Interviewer: The target is a bacterial 2'-5' RNA ligase family protein.

Target sequence: MKIKFNPETVTLILEIDNKAIDLNIKRIEAEKLDLLEKKEFHFTIIGSKTGEEILKSLENLSKIKRNEILDKIRKTSELINWIVNPENNFYYLENSYNNPNTIFEKRKSIIQVVTIDKINEFYEKLNSLLKKQFEVPFPHITLFTNSTREETKLRWIGIYSKRHFEELNPKDI

Starting minibinder: QDAGLTDEERRREFRRLRRAARDRLERYPDKGGPDAEIGRQFLEGLDGDDPDAADDPLALPDLRILLEMLA

The predicted pose of the binder on its target:
Amino acid sequence: MKIKFNPETVTLILEIDNKAIDLNIKRIEAEKLDLLEKKEFHFTIIGSKTGEEILKSLENLSKIKRNEILDKIRKTSELINWIVNPENNFYYLENSYNNPNTIFEKRKSIIQVVTIDKINEFYEKLNSLLKKQFEVPFPHITLFTNSTREETKLRWIGIYSKRHFEELNPKDI
Amino acid sequence: QDAGLTDEERRREFRRLRRAARDRLERYPDKGGPDAEIGRQFLEGLDGDDPDAADDPLALPDLRILLEMLA
Repeated sequence: MKIKFNPETVTLILEIDNKAIDLNIKRIEAEKLDLLEKKEFHFTIIGSKTGEEILKSLENLSKIKRNEILDKIRKTSELINWIVNPENNFYYLENSYNNPNTIFEKRKSIIQVVTIDKINEFYEKLNSLLKKQFEVPFPHITLFTNSTREETKLRWIGIYSKRHFEELNPKDI
Repeated sequence: QDAGLTDEERRREFRRLRRAARDRLERYPDKGGPDAEIGRQFLEGLDGDDPDAADDPLALPDLRILLEMLA
């Protein structure tokens, strides 16, 4: 796994070798649902929503102090030996997204639930550093996606917490 | 138009406009109205676990339309 931290967005992902992913488990179901397999796989530790909240919490600091904090976040993540364990739990998700110009878009995905052993420890350190409580993301990996809007490259459904996951009305697959 | 932007310029503009849209929604007078709901749902669709909504060719045009709607 490769740790990828983007200081401009304050996003943190764990990139996975494609060979470590068994797509055959749900390939038939994905084909029936007109889903496309992803070409790149990762686990999200800090998603774009939480990253924006972190940036907002730092907006009144000098550029030097902000960069020191972001560097501490990166170094903290690099010191963790990340261990991710896939579960035998797969879900189908749908969500709808709108364009202000009345273009309706539906996205579909199949996800696999995972555990990430050190994620709570990381968030404890993050919260202490930033003096604010950030919500731990729902650990998962997206395997298959599609969108009804062919012109966009956006295929994913963001999942920001266990509560948000439940609100999406996931179906066992 | 956005056709003359480098990849770095496009990503920077995307982040600027996305922040501007979120700030305008936060201050929007009718937070329960249909325009605010469209804006929240649209911005949620840009917030991904994948690295680069900014690389989507529709990202900047859609954000500019949203900001006009919320003006």

Every structure here, and every gain, loss or tie, is computed rather than measured.

Round one replaces two binder aspartates, with D47M and D49E. What happens?

Designer: The variant is a poorer predicted binder. In helix 2, position 47 moves from target Y160 to S48 and E52. Loop residue D49 hydrogen-bonds to target H42 and H140, whereas E49 only rests against W156. The charge stays, so the extra length may spoil those bonds. The starting design remains the template.

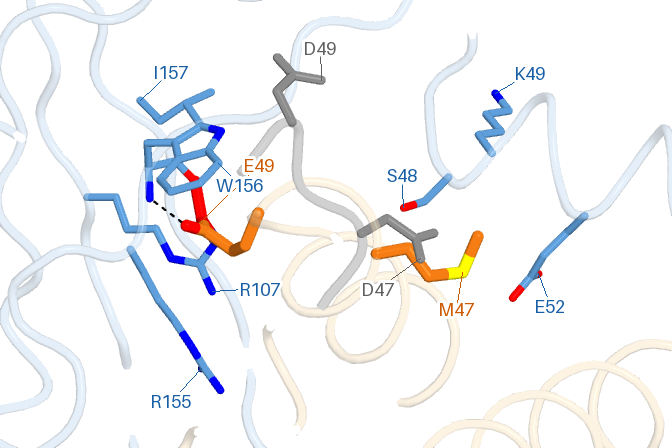
D49E and D47M near target S48, E52 and W156, with the old binder overlaid on the new pose, old side chains gray, new ones orange and target residues blue. In every panel, a dashed line is a polar contact in that particular model; the discussion ignores those that don't recur across predictions.

Interviewer: What about R15V, G45Y and D62E?

Designer: Together they are computed to be favorable, and this becomes the template. In helix 1, V15 gives up a salt bridge to target E8 but keeps T9 and adds L55. In helix 2, Y45 lies against target Y97 and R107, covering surface that glycine cannot. In helix 4, E62 keeps the salt bridge to target R149 while reaching P100 and the N101 backbone. The pose also shifts, so the credit can't be divided.

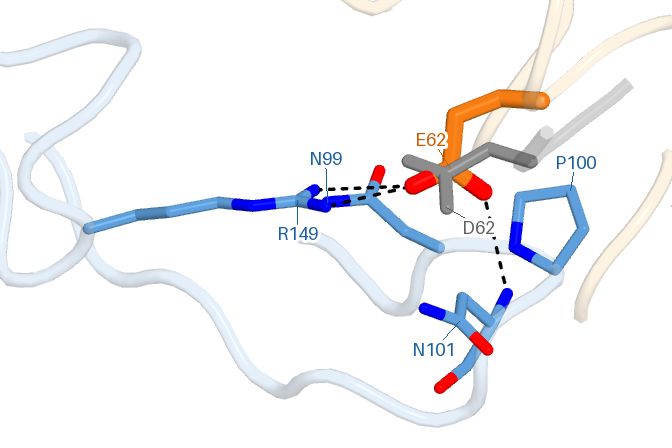
D62E beside target P100, N101 and R149.

Interviewer: And V15A, D52V and L58Y?

Designer: That gives a poorer predicted binder, so the template stands. A15 only grazes the target where valine sat against T9 and L55. In helix 3, V52 exchanges a salt bridge to target K4 for contact with W156. Y58, in helix 4, adds a hydrogen bond to target E151, apparently too little to compensate.

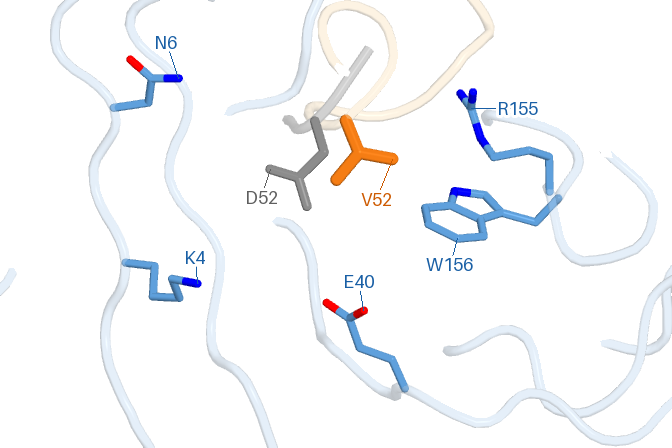
D52V with target K4, R155 and W156.

Interviewer: How do E8R, D47I and M69W fare?

Designer: Predicted binding is essentially unchanged, and they aren't kept. In helix 1, R8 turns a like-charge encounter with the target's own E8 into a salt bridge, and in helix 4, W69 meets target P100 more fully. But I47 loses target K49, and binder D49 lets go of target T44. Gains and losses may cancel.

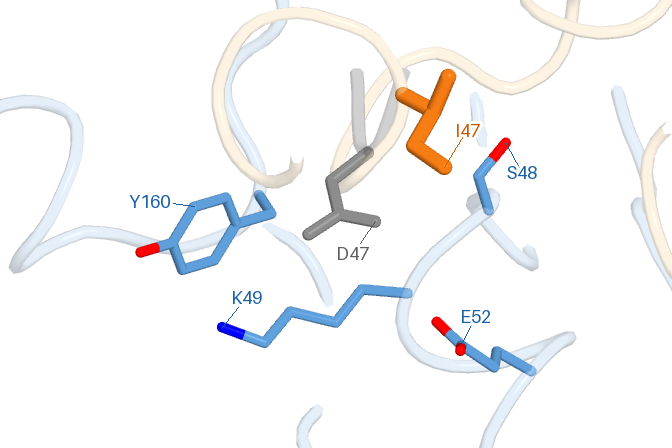
D47I near target S48, K49 and E52.

Interviewer: Next come R19N, D49F and D52W.

Designer: These are computed to be strongly unfavorable, with no reliable pose. In the template, R19 of helix 1 pairs with target E59, D52 pairs with K4, and D49 hydrogen-bonds to T44 and H140. All three charges disappear, and two large rings may be hard to accommodate.

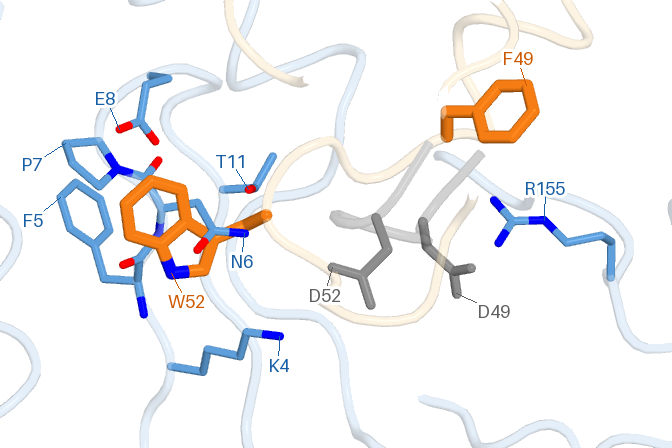
D49F and D52W near target K4, T11 and R155, with the variant overlaid on the earlier pose.

Interviewer: What do E44P and D49P do?

Designer: They make a much poorer predicted binder that finds no dependable placement. E44, in helix 2, normally hydrogen-bonds to target Y160, and D49 uses its backbone to bond to T44. Proline lacks an amide hydrogen and restricts the backbone, so it could disrupt both helix and loop.

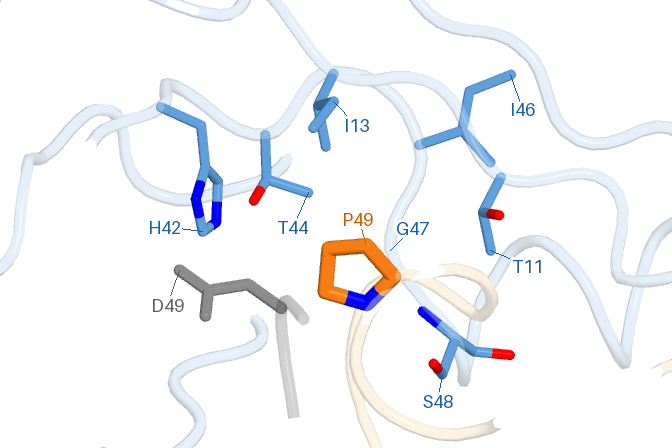
D49P near target H42, T44 and S48, with the variant overlaid on the earlier pose.

Interviewer: And two histidines, R18H and Q41H?

Designer: The pair is computed to be highly unfavorable, leaving the pose uncertain. R18, in helix 1, forms a salt bridge with target E52, while Q41, in helix 2, hydrogen-bonds to both the side chain and backbone of target N98. Histidine is shorter than arginine, usually neutral and stiffer than glutamine, so it may reproduce neither interaction.

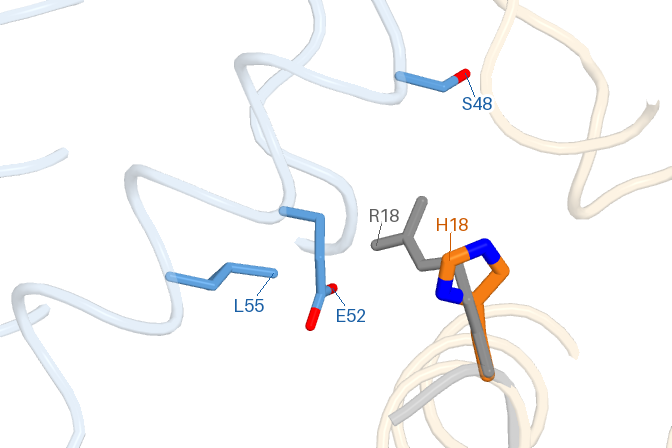
R18H beside target S48, E52 and L55.

Interviewer: What follows from R19W and D52S?

Designer: A poorer predicted binder. W19 leans on target K56, removing a like-charge pairing but also the salt bridge to E59. S52 loses target K4 and finds no lasting partner. Giving up two ion pairs plausibly costs more than the ring returns.

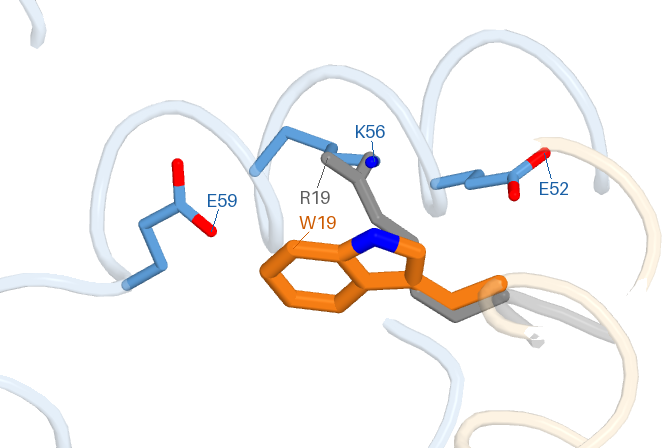
R19W with target E52, K56 and E59.

Interviewer: How about R11L, I38Q and I65H?

Designer: The combination is computed to be unfavorable. In helix 1, R11 spans target N6, E8 and T9, but leucine touches only E8. Q38, in helix 2, keeps target P100 and loses N98. H65, in helix 4, still meets target P100 and N101, though polar side chains may suit that proline less than isoleucine does.

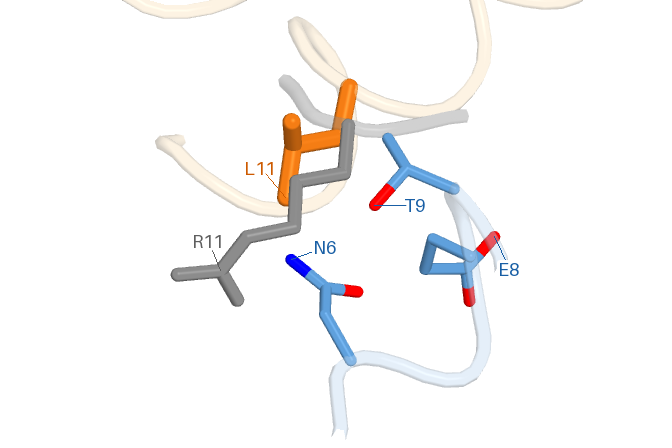
R11L near target N6, E8 and T9.

Interviewer: The next round brings Y45W, D47W and P57Y.

Designer: This is a far poorer predicted binder, without a trustworthy pose. The template's Y45 hydrogen-bonds to target R107, D47 lies against K49, and loop residue P57 just brushes E151. Three bigger side chains might crowd the interface, but there are no new contacts to confirm that.

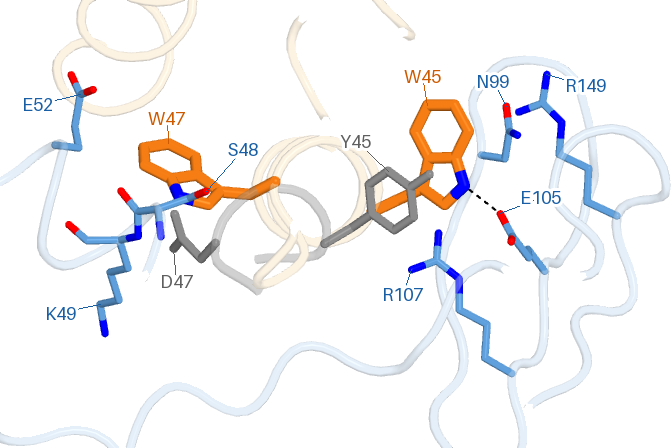
Y45W and D47W near target K49, E52 and R107.

Interviewer: And F42H with Y45V?

Designer: The result is a better predicted binder and the new template. In helix 2, binder H42 sits against target P100, as phenylalanine did. V45 keeps target Y97 but loses R107, so that hydrogen bond seems dispensable. The contacts don't explain the improvement.

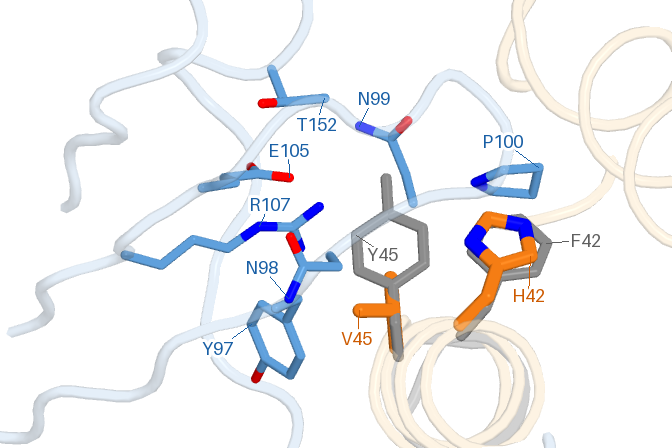
Y45V and F42H with target Y97, P100 and R107.

Interviewer: What comes of L5M and P51M?

Designer: They are computed to be favorable, and both enter the template. Position 5, in a loop, has no persistent target contact either way. In helix 3, P51 touches target T11, I13 and H42, while the long, flexible M51 reaches K4, F5, N6, T11, L12 and I13. Binder D47 and D49 also gain backbone hydrogen bonds to target K49 and S48, and D49 pairs with R155. M51 is the likelier cause, though it isn't tested alone.

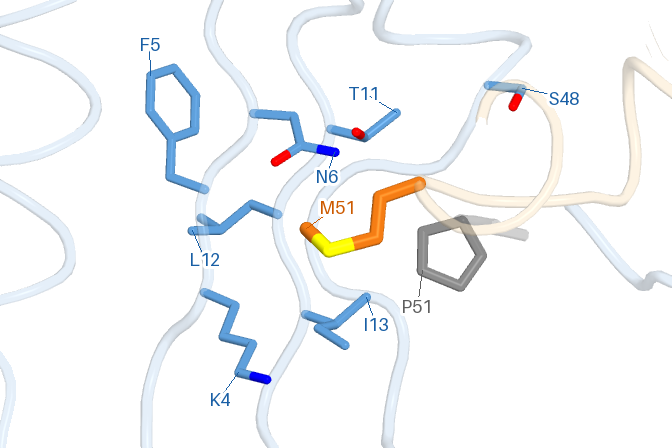
P51M among target K4, F5, N6, T11, L12 and I13.

Interviewer: Now D49Q and D56N?

Designer: The variant is a much poorer predicted binder, with no credible pose. Both loop aspartates form salt bridges with target R155, and D49's backbone also bonds to S48. Amides can hydrogen-bond but carry no charge, so leaving R155 without these partners is a plausible explanation.

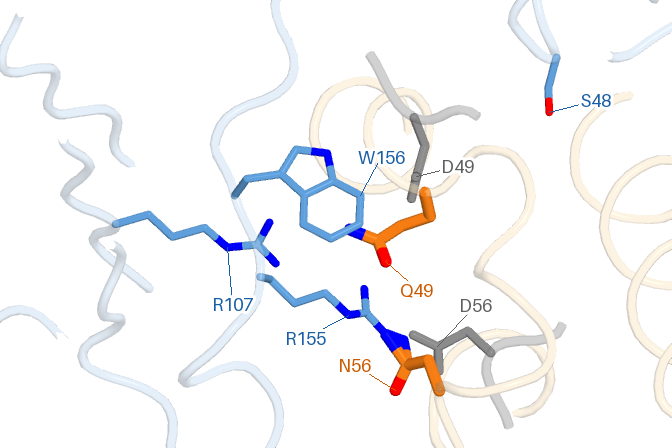
D49Q and D56N near target S48 and R155, with the variant overlaid on the earlier pose.

Interviewer: What about V45Y, M51P and M69R?

Designer: That set is computed to be unfavorable. Y45 regains target R107, and R69 swaps packing against target P100 for a hydrogen bond to its backbone. P51, however, retains only target T11 and I13, and binder D49 loses a backbone bond to S48. This fits a role for methionine's reach, without isolating it.

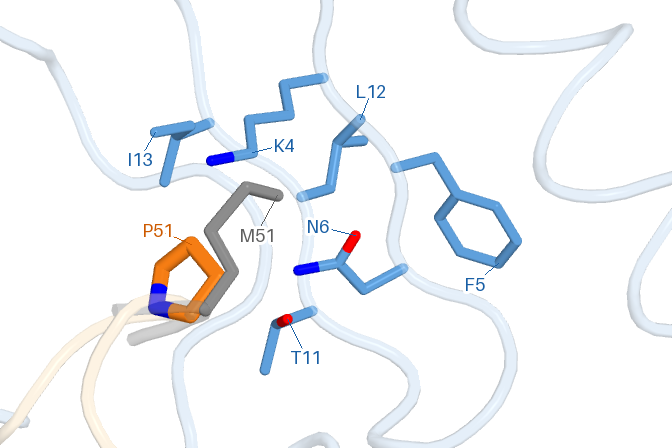
M51P beside target F5, T11, L12 and I13.

Interviewer: And I38F, M51S and L58D?

Designer: They yield a poorer predicted binder. F38 moves from target N98 toward P100, and D58 gains a salt bridge with R149. The small S51 leaves methionine's patch for target W156, while binder Q41, D47 and D49 each lose a hydrogen bond to the target backbone. Those losses probably outweigh the new ion pair.

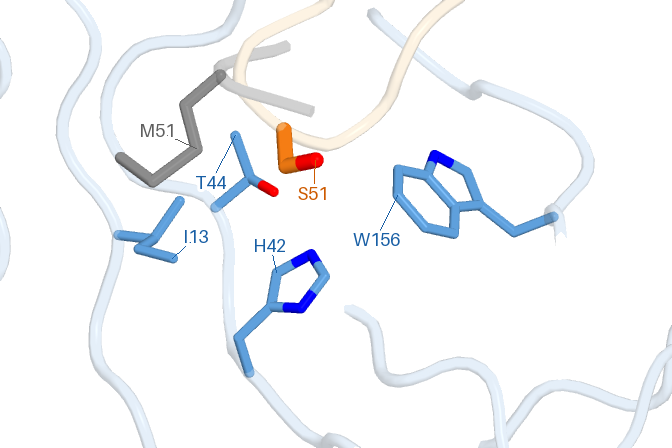
M51S with target I13, H42 and W156, the old binder overlaid on the new pose.

Interviewer: How do D52E and A53L turn out?

Designer: The computed effect is strongly unfavorable. Both helix 3 residues only skim the target in the template. Once enlarged, both press against target W156, with L53 also on L154. The pose shifts, and binder E8 and R11 lose their packing on target E8. Added bulk may lever the binder out of position.

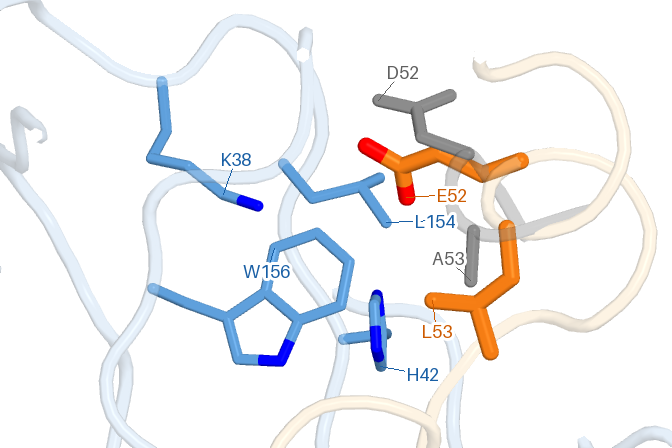
D52E and A53L near target L154 and W156, with the old binder overlaid on the new pose.

Interviewer: And R11L with G48V?

Designer: It is a far poorer predicted binder, lacking a well-defined pose. R11L removes a salt bridge to target E8. G48, in helix 2, lies close to target W156, G158, I159 and Y160, where valine may not fit. An earlier variant with R11L still docked, which casts suspicion on G48V, although the template differed.

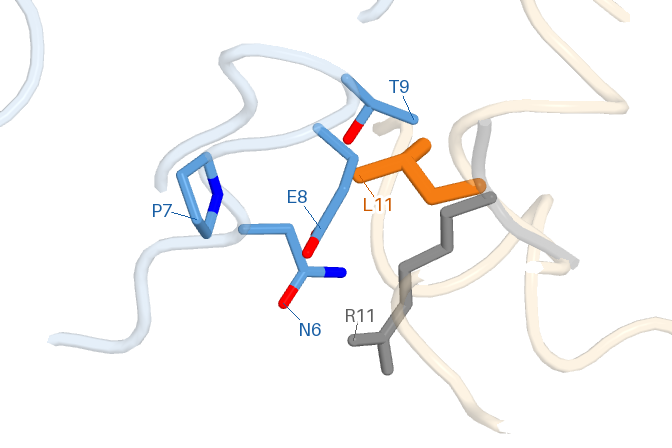
R11L near target N6, E8 and T9, with the variant overlaid on the earlier pose.

Interviewer: Which design is best overall?

Designer: The template from round twelve, which carries L5M, R15V, F42H, G45V, P51M and D62E. It is a far better predicted binder than the start, with a confidently modelled interface.

Its sequence is: QDAGMTDEERRREFVRLRRAARDRLERYPDKGGPDAEIGRQHLEVLDGDDMDAADDPLALPELRILLEMLA

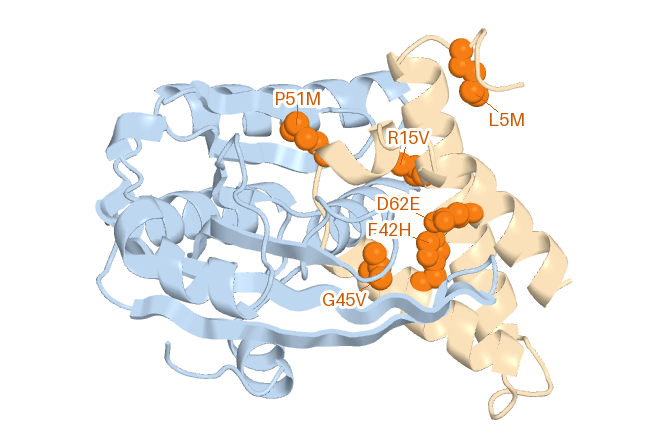
The final complex, with the target pale blue, the binder pale orange and side chains that differ from the start as orange spheres.

Interviewer: So what does this target want from a binder?

Designer: With the caution that replacements came in groups, the predictions favor arginines at binder positions 11, 18, 19 and 22, facing target E8, E52 and E59, and a compact valine at 15 against T9 and L55. Around target Y97 to P100, they favor Q41 for hydrogen bonding, histidine at 42, valine at 45 and nonpolar residues at 38, 65 and 66, with E62 reaching target R149.

In the middle, they favor a long hydrophobic side chain at 51 against the target's strand residues, aspartates at 49 and 56 for target R155, and D50 bonding to target H42 and T44. Every variant that replaces D49 is a poorer predicted binder. The predictions also argue against proline at 44, extra bulk at 48, 52 and 53, and trading away salt bridges merely to add a large ring.